Designing a minibinder against a CENP-V/GFA domain-containing protein from Pseudomonadota

Target sequence: MSEVKTPVATGGCQCGKLRYALYVAPQNAHVCHCRMCQRATGGLFAALAGAPKSEFAWTAGEPAVFASSNLAQRAFCRDCGTPLSFSYDMPEARFYVTIGSLDKPDGAPIIIQYGVESRISWVKFCEDIPTERTGDDPKSAAFFANMESHQRI

Starting binder: KKFSKEEARKYAIKFFREGVKKLKKENKKENGSSELTPEQWDRLQHLFLHGFGQNPELIEQYLQ

Co-folded model of the target and the binder:
Amino acid sequence: MSEVKTPVATGGCQCGKLRYALYVAPQNAHVCHCRMCQRATGGLFAALAGAPKSEFAWTAGEPAVFASSNLAQRAFCRDCGTPLSFSYDMPEARFYVTIGSLDKPDGAPIIIQYGVESRISWVKFCEDIPTERTGDDPKSAAFFANMESHQRI
Amino acid sequence: KKFSKEEARKYAIKFFREGVKKLKKENKKENGSSELTPEQWDRLQHLFLHGFGQNPELIEQYLQ
């Protein structure tokens, strides 16, 4: 008996040609203020929610893909331009959808803001939601310090 | 010194996976489970995969 998965969340592009499903609730919804995310969406920041790659599927249409870097891809609708997803070329990495492309974006409340060192100076958004600068997490800082001590070339 | 695209990719993946391994060990020690939270995954991805993808010169800084 094949397993029939029921989507937990769905979304798609403005024109309707490109559709997707998530089989878990969107996780760790966040904004990223970095310059790449600003340009990729044409907005003041990117608003994204994640899931394991195994819990995401395109359900209609085929995405257009832009390689943002050697590791990152963005999917969008070639016909209407809606940016839909962001992913990395690694099986264990999480998959991200743009919150604005969800059919019910209220189900993905923002809980953290990343990349605030690049925040556009006049943007005020959810000031009571925690923010992080890249590298301020204590575990990350300790990790970097250890890596530096081992890299003398 | 410039890194080739393949070299930059290799270092980003290596550092990301080392970070995953380190956090799994810390989580096991502190919480009894090696599973990373979504927040931990997203922080590592933003730091190593997203950051290095935008700023390959950061790899050189890490290797010095």

Every structure and effect here comes from comparing computed models, and none was measured.

1. Does changing binder Phe16 to Ile weaken the interaction? Yes, it is predicted to, so the starting design stays. Phe16, in helix 1, rests against target Met90 and Glu92, while the mutant cannot be placed reliably. A shorter, branched side chain may cover that surface less well than a flat ring.

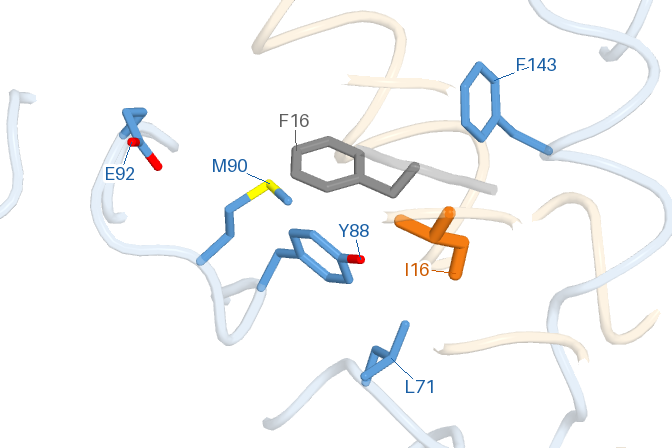
Phe16 to Ile near target Met90 and Glu92, with the old side chain gray, the new one orange and target residues blue. Here and below, any dashes link polar atoms that lie close in one sampled model; a bond that most other predictions lack is treated as absent in the text.

2. Should I prioritize Phe15 to Met with Leu47 to Lys? Yes, predicted binding rises, and both are carried forward. Position 15 gives up its contact with target Met147. In helix 2, position 47 trades packing on target Phe144 for a hydrogen bond to the backbone of target Gly135. Lysine plausibly suits this acidic loop, though neither replacement is tested alone.

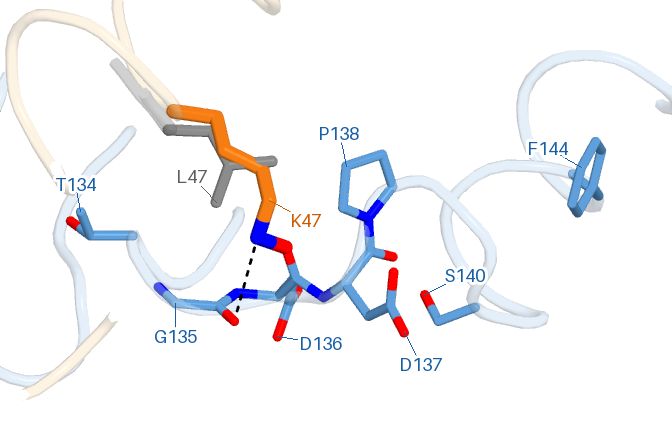
Leu47 to Lys near target Gly135, Asp137 and Phe144.

3. True or false: the Gln45 to Ala mutant binds less tightly than the best design so far. True, in the prediction, and it is dropped. Gln45, in helix 2, hydrogen-bonds to target Tyr96 and the backbone of target Arg94. Alanine's side chain can do neither, which may explain why no dependable pose emerges.

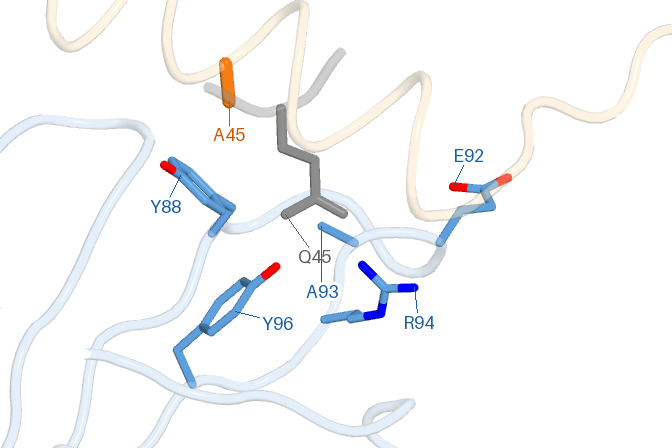
Gln45 to Ala near target Ala93, Arg94 and Tyr96.

4. Do Glu39 to Gln, Gln45 to Ala and Gly53 to Ala together weaken the interaction? No, the modelled interaction tightens, and all three are kept. Along helix 2, Gln39 settles against target Asn28, Ala45 against target Tyr88 and Ala53 against target Leu71. Since Ala45 fares worse alone, one or both companions apparently offset its lost hydrogen bonds.

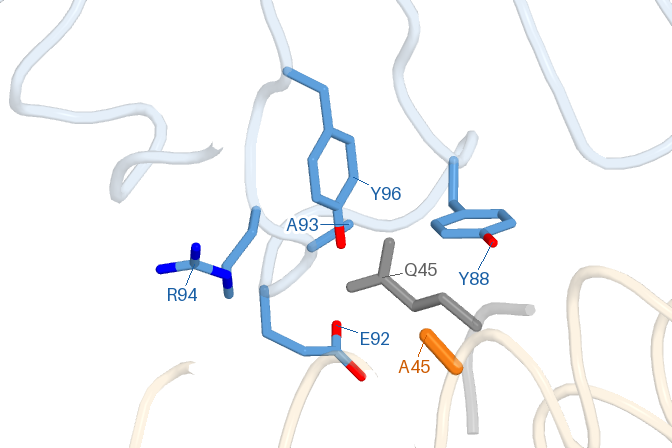
Gln45 to Ala near target Tyr88, Arg94 and Tyr96.

5. Should I prioritize Lys22 to Met, Ala45 to Leu and Phe48 to Trp? No, predicted binding falls sharply, with no reliable pose. Before the change, Lys22 has no stable contact, Ala45 meets target Tyr88 and Phe48 meets target Phe144. Enlarging two interface residues at once may crowd helix 2.

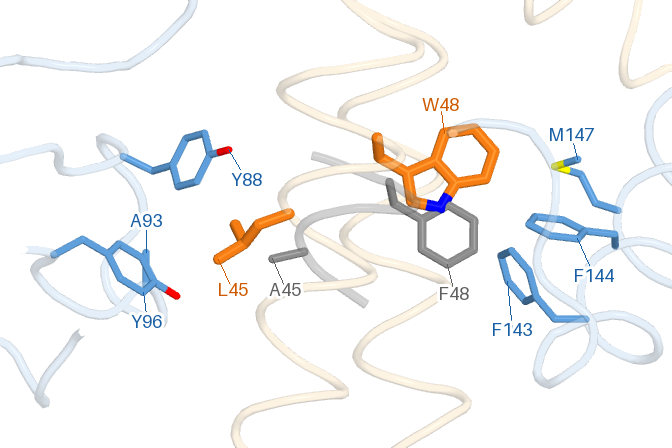
Ala45 to Leu and Phe48 to Trp near target Tyr88 and Phe144.

6. True or false: the mutant with Arg17 to Thr and Leu58 to Phe binds less tightly. True, as modelled, so it is set aside. Threonine removes a salt bridge from helix 1 to target Glu92, a likely cost. Position 58, in helix 3, has no lasting target contact with either side chain.

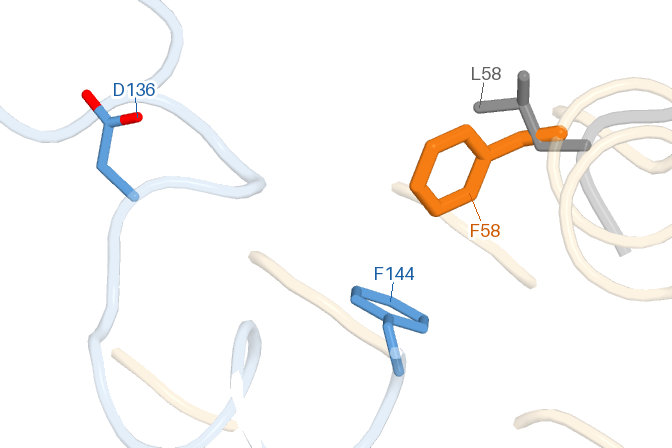
Leu58 to Phe near target Asp136 and Phe144.

7. Does Asn31 to Thr weaken the interaction? No, it is predicted to tighten, making this the best design so far. Neither residue steadily touches the target from this spot in helix 1, so the effect is probably indirect. The binder shifts, bringing its Phe16 and Trp41 against target Glu92 and its Lys47 against target Asp137.

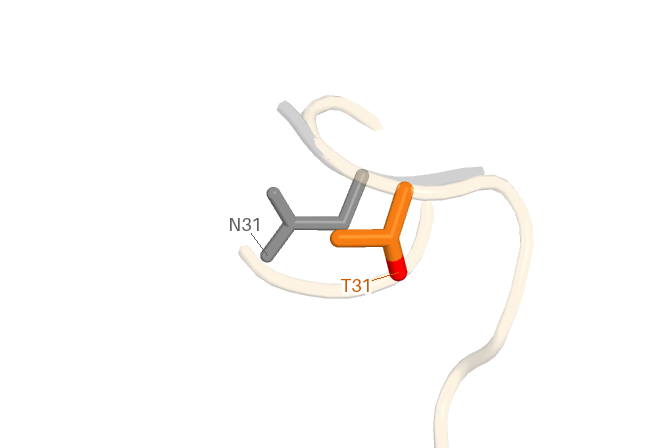
Asn31 to Thr, with no target residue near enough to draw.

8. Should I prioritize Phe16 to Leu with Ala45 to Arg? No, expected binding drops steeply, and the pose becomes uncertain. Position 16 again loses the ring that lies on target Met90 and Glu92, while a long, charged side chain replaces the methyl against target Tyr88. Either could be responsible.

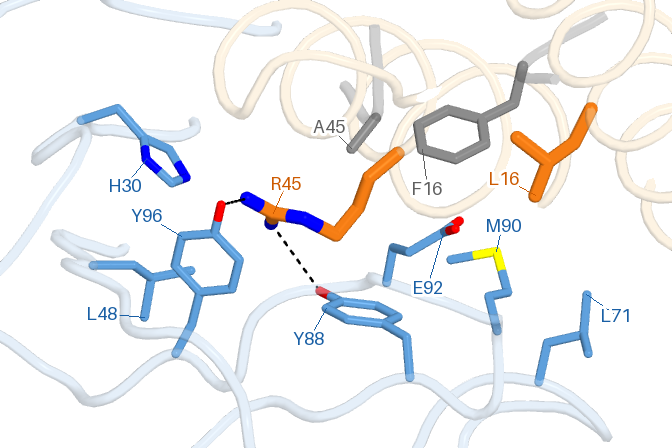
Phe16 to Leu and Ala45 to Arg near target Tyr88, Met90 and Glu92.

9. True or false: combining Gly19 to Ala, Lys22 to Val and Gln61 to Lys loosens binding. True, by prediction, and the mutant is not kept. Ala19, in helix 1, reaches target Phe143, but positions 22 and 61 still find no stable partner. As the pose shifts, binder Arg9, Ile13 and Phe16 lose contacts with target Asn70, Met90 and Glu92, respectively, perhaps outweighing the gains.

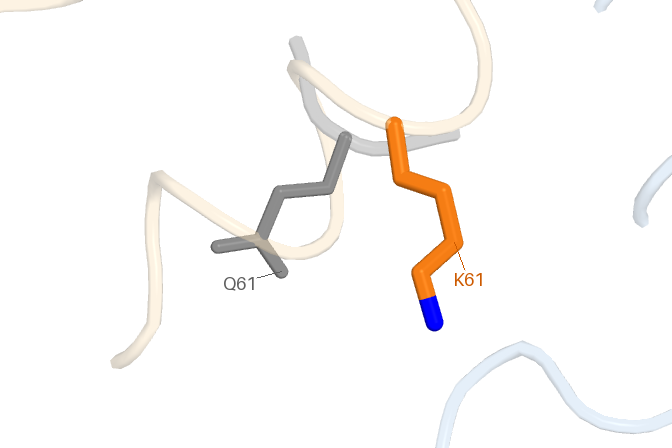
Gln61 to Lys, with no target residue close enough to show.

10. Do Lys22 to Val, Lys28 to Leu and Gln61 to Lys weaken the interaction? Yes, greatly, in the model. Val22 only grazes target Phe143, Lys61 only grazes target Asp136, and position 28 stays out of steady contact. Binder Phe52 and Tyr62 even gain packing on target Phe144, so the contacts do not explain the decline.

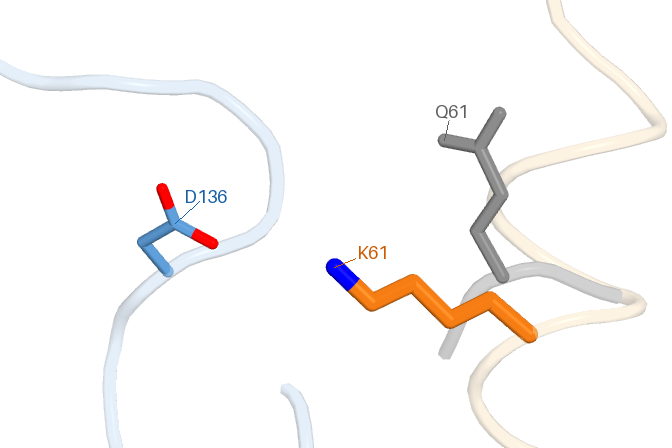
Gln61 to Lys near target Asp136.

11. Should I prioritize Gly19 to Ala alone? No, predicted binding falls a long way. The added methyl just brushes target Phe143, and the binder shifts, losing the contacts of its Arg9 with target Asn70 and its Ile13 with target Met90. In this background, the methyl seems to unsettle helix 1.

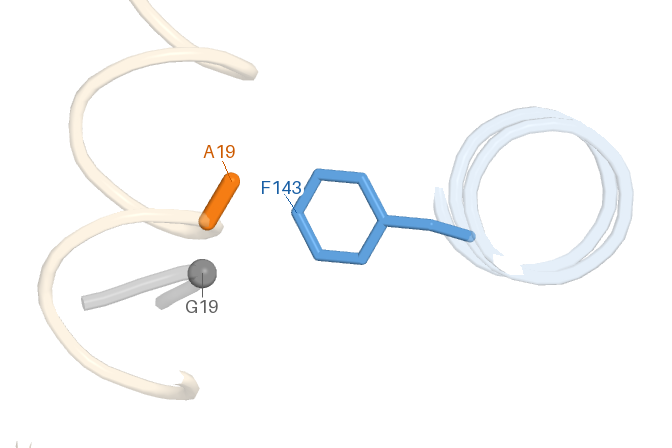
Gly19 to Ala near target Phe143.

12. True or false: the mutant with Ala8 to Val, Gly19 to Ala, Lys22 to Val and Gln61 to Lys binds less tightly. False; it is predicted to bind more tightly, and all four are carried forward. In a shifted pose, Ala19 and Val22 both nestle against the hydrophobic Phe143 and Met147 of the target. From helix 3, Lys61 forms a salt bridge with target Asp137 and a hydrogen bond to the backbone of target Gly135. Only Val8 separates this mutant from the ninth. It has no steady target contact, so it may help by reshaping the binder's own packing.

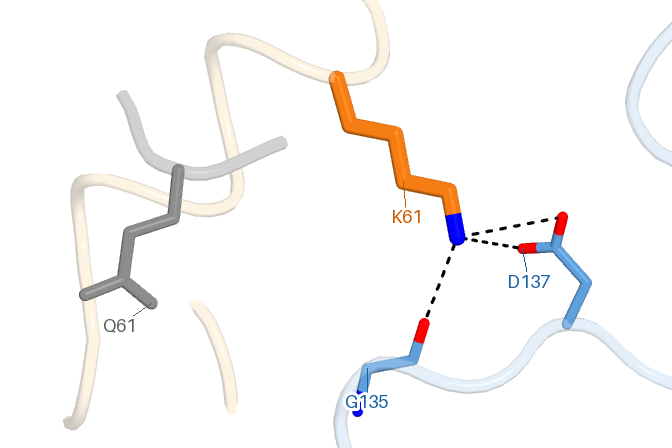
Gln61 to Lys near target Gly135 and Asp137, with the old binder overlaid on the new pose.

13. Do Tyr62 to Phe and Leu63 to Val weaken the interaction? Yes, the computed interaction weakens, and neither is kept. Phe62 still rests on target Phe144 but lacks the hydroxyl that bonded to target Asp137, and binder Lys61 loses its salt bridge there too. The shorter Val63, in the binder's tail, hardly reaches target Arg152.

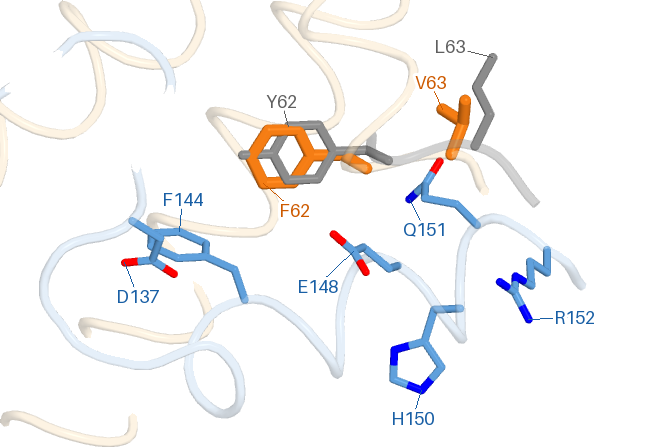
Tyr62 to Phe and Leu63 to Val near target Asp137, Phe144 and Arg152.

14. Should I prioritize Tyr11 to Leu with Ala53 to Ile? No, modelled binding is much weaker. Leu11 turns a glancing contact with target Ile153 into packing. Ala53 only skims target Ser69, whereas Ile53 presses on target Asn70. The pose shifts and binder Lys5 and Arg9 lose their hydrogen bonds to Asn70, suggesting that the larger residue displaces them.

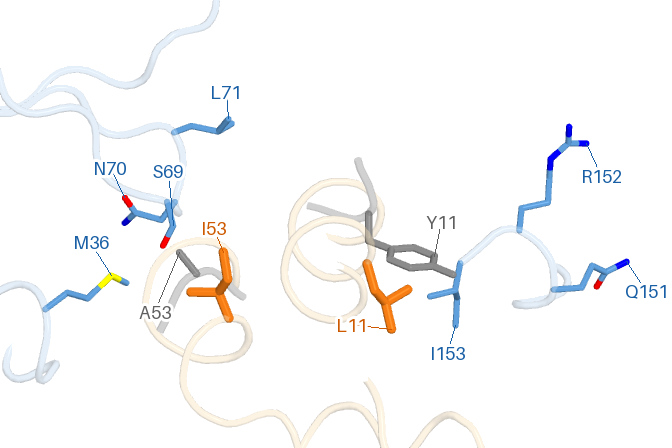
Tyr11 to Leu and Ala53 to Ile near target Ser69, Asn70 and Ile153.

15. True or false: Lys10 to Leu, Leu44 to Arg, Lys47 to Val and Phe48 to Tyr together loosen binding. True, by a wide predicted margin. Arg44 and Tyr48 bond to target Asp137 but abandon packing on target Phe143 and Met147, respectively. Val47 cannot keep lysine's salt bridge to Asp137, binder Lys61 loses its own, and position 10 remains without a stable contact. The new polar links apparently do not repay these losses.

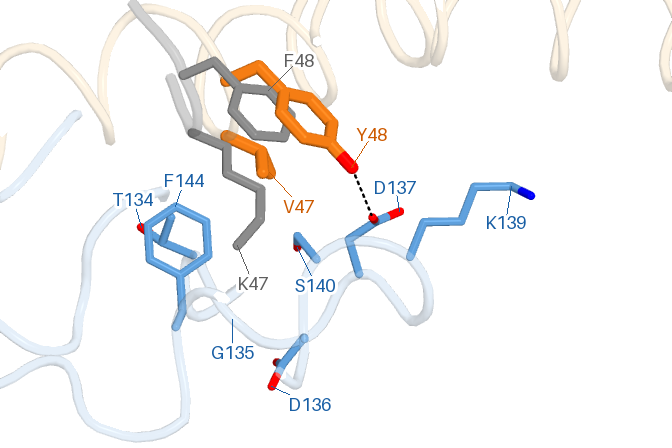
Lys47 to Val and Phe48 to Tyr near target Asp137, Ser140 and Phe144.

16. Do Phe3 to Leu, Glu7 to Thr, Ala12 to Val and Ala45 to Ser weaken the interaction? Yes, it is expected to weaken. Positions 3 and 7 have no steady target contact, Val12 skims target Leu71 as alanine did, and Ser45 still meets target Tyr88. The cost may lie elsewhere, since binder Phe16 leaves target Met90 and binder Lys47 leaves target Phe144.

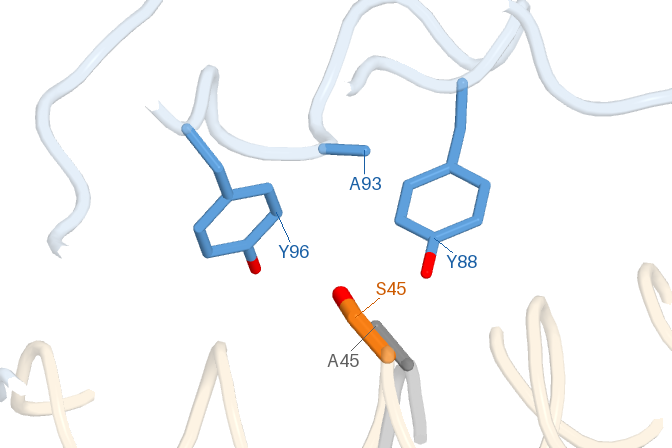
Ala45 to Ser near target Tyr88, Ala93 and Tyr96.

17. Should I prioritize Tyr11 to Leu, Glu18 to Lys, Ala19 to Gly and Leu23 to Ala? No, predicted binding falls heavily. Lys18 removes a like-charge pairing with target Glu148 and meets target Phe143, but forfeits a hydrogen bond to the Glu148 backbone and packing on target Met147. Gly19 and Ala23 largely withdraw from Phe143, while position 11 stays marginal. Uncovering this hydrophobic patch is a plausible cause.

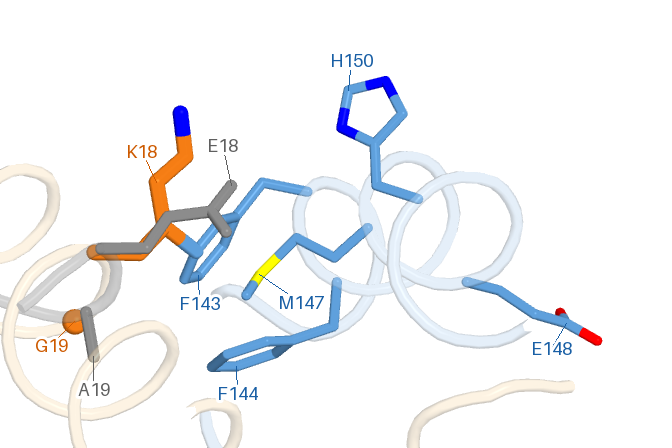
Glu18 to Lys and Ala19 to Gly near target Phe143, Met147 and Glu148.

The twelfth mutant is the best overall, with a confidently modelled interface and far better predicted binding than the start.

Its sequence: KKFSKEEVRKYAIKMFREAVKVLKKENKKETGSSELTPQQWDRLAHKFLHGFAQNPELIEKYLQ

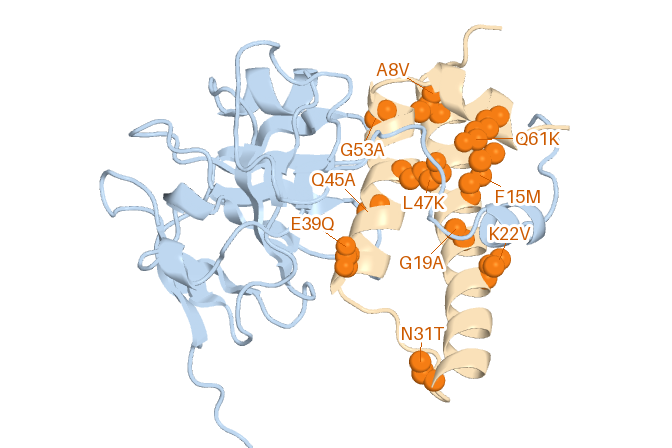
The whole final complex, with the target pale blue, the binder pale orange and side chains that differ from the start as orange spheres.

The predictions favor hydrophobic cover for target Phe143 and Met147, supplied by binder Ala19, Val22, Leu23, Leu44 and Phe48, although Ala19 and Val22 succeed only in the mutant that also has Val8. At the target's acidic loop around Asp137, they favor lysines at binder positions 47 and 61 and a tyrosine hydroxyl at 62. Near target Met90 and Glu92, they favor an aromatic ring at binder position 16 and a positive charge at 17. Binder Arg9 pairs with target Asp89, and binder Asp42 with target Arg94 and Tyr96, but neither is varied.

The models disfavor bulky hydrophobic replacements for the binder's alanines at 45 and 53, trading hydrophobic packing for extra polar bonds, and shifts that pull helix 1 off target Asn70 and Met90. Most of these preferences are inferred from combined replacements, and positions without steady target contact, such as binder 8 and 31, can still change the predicted outcome.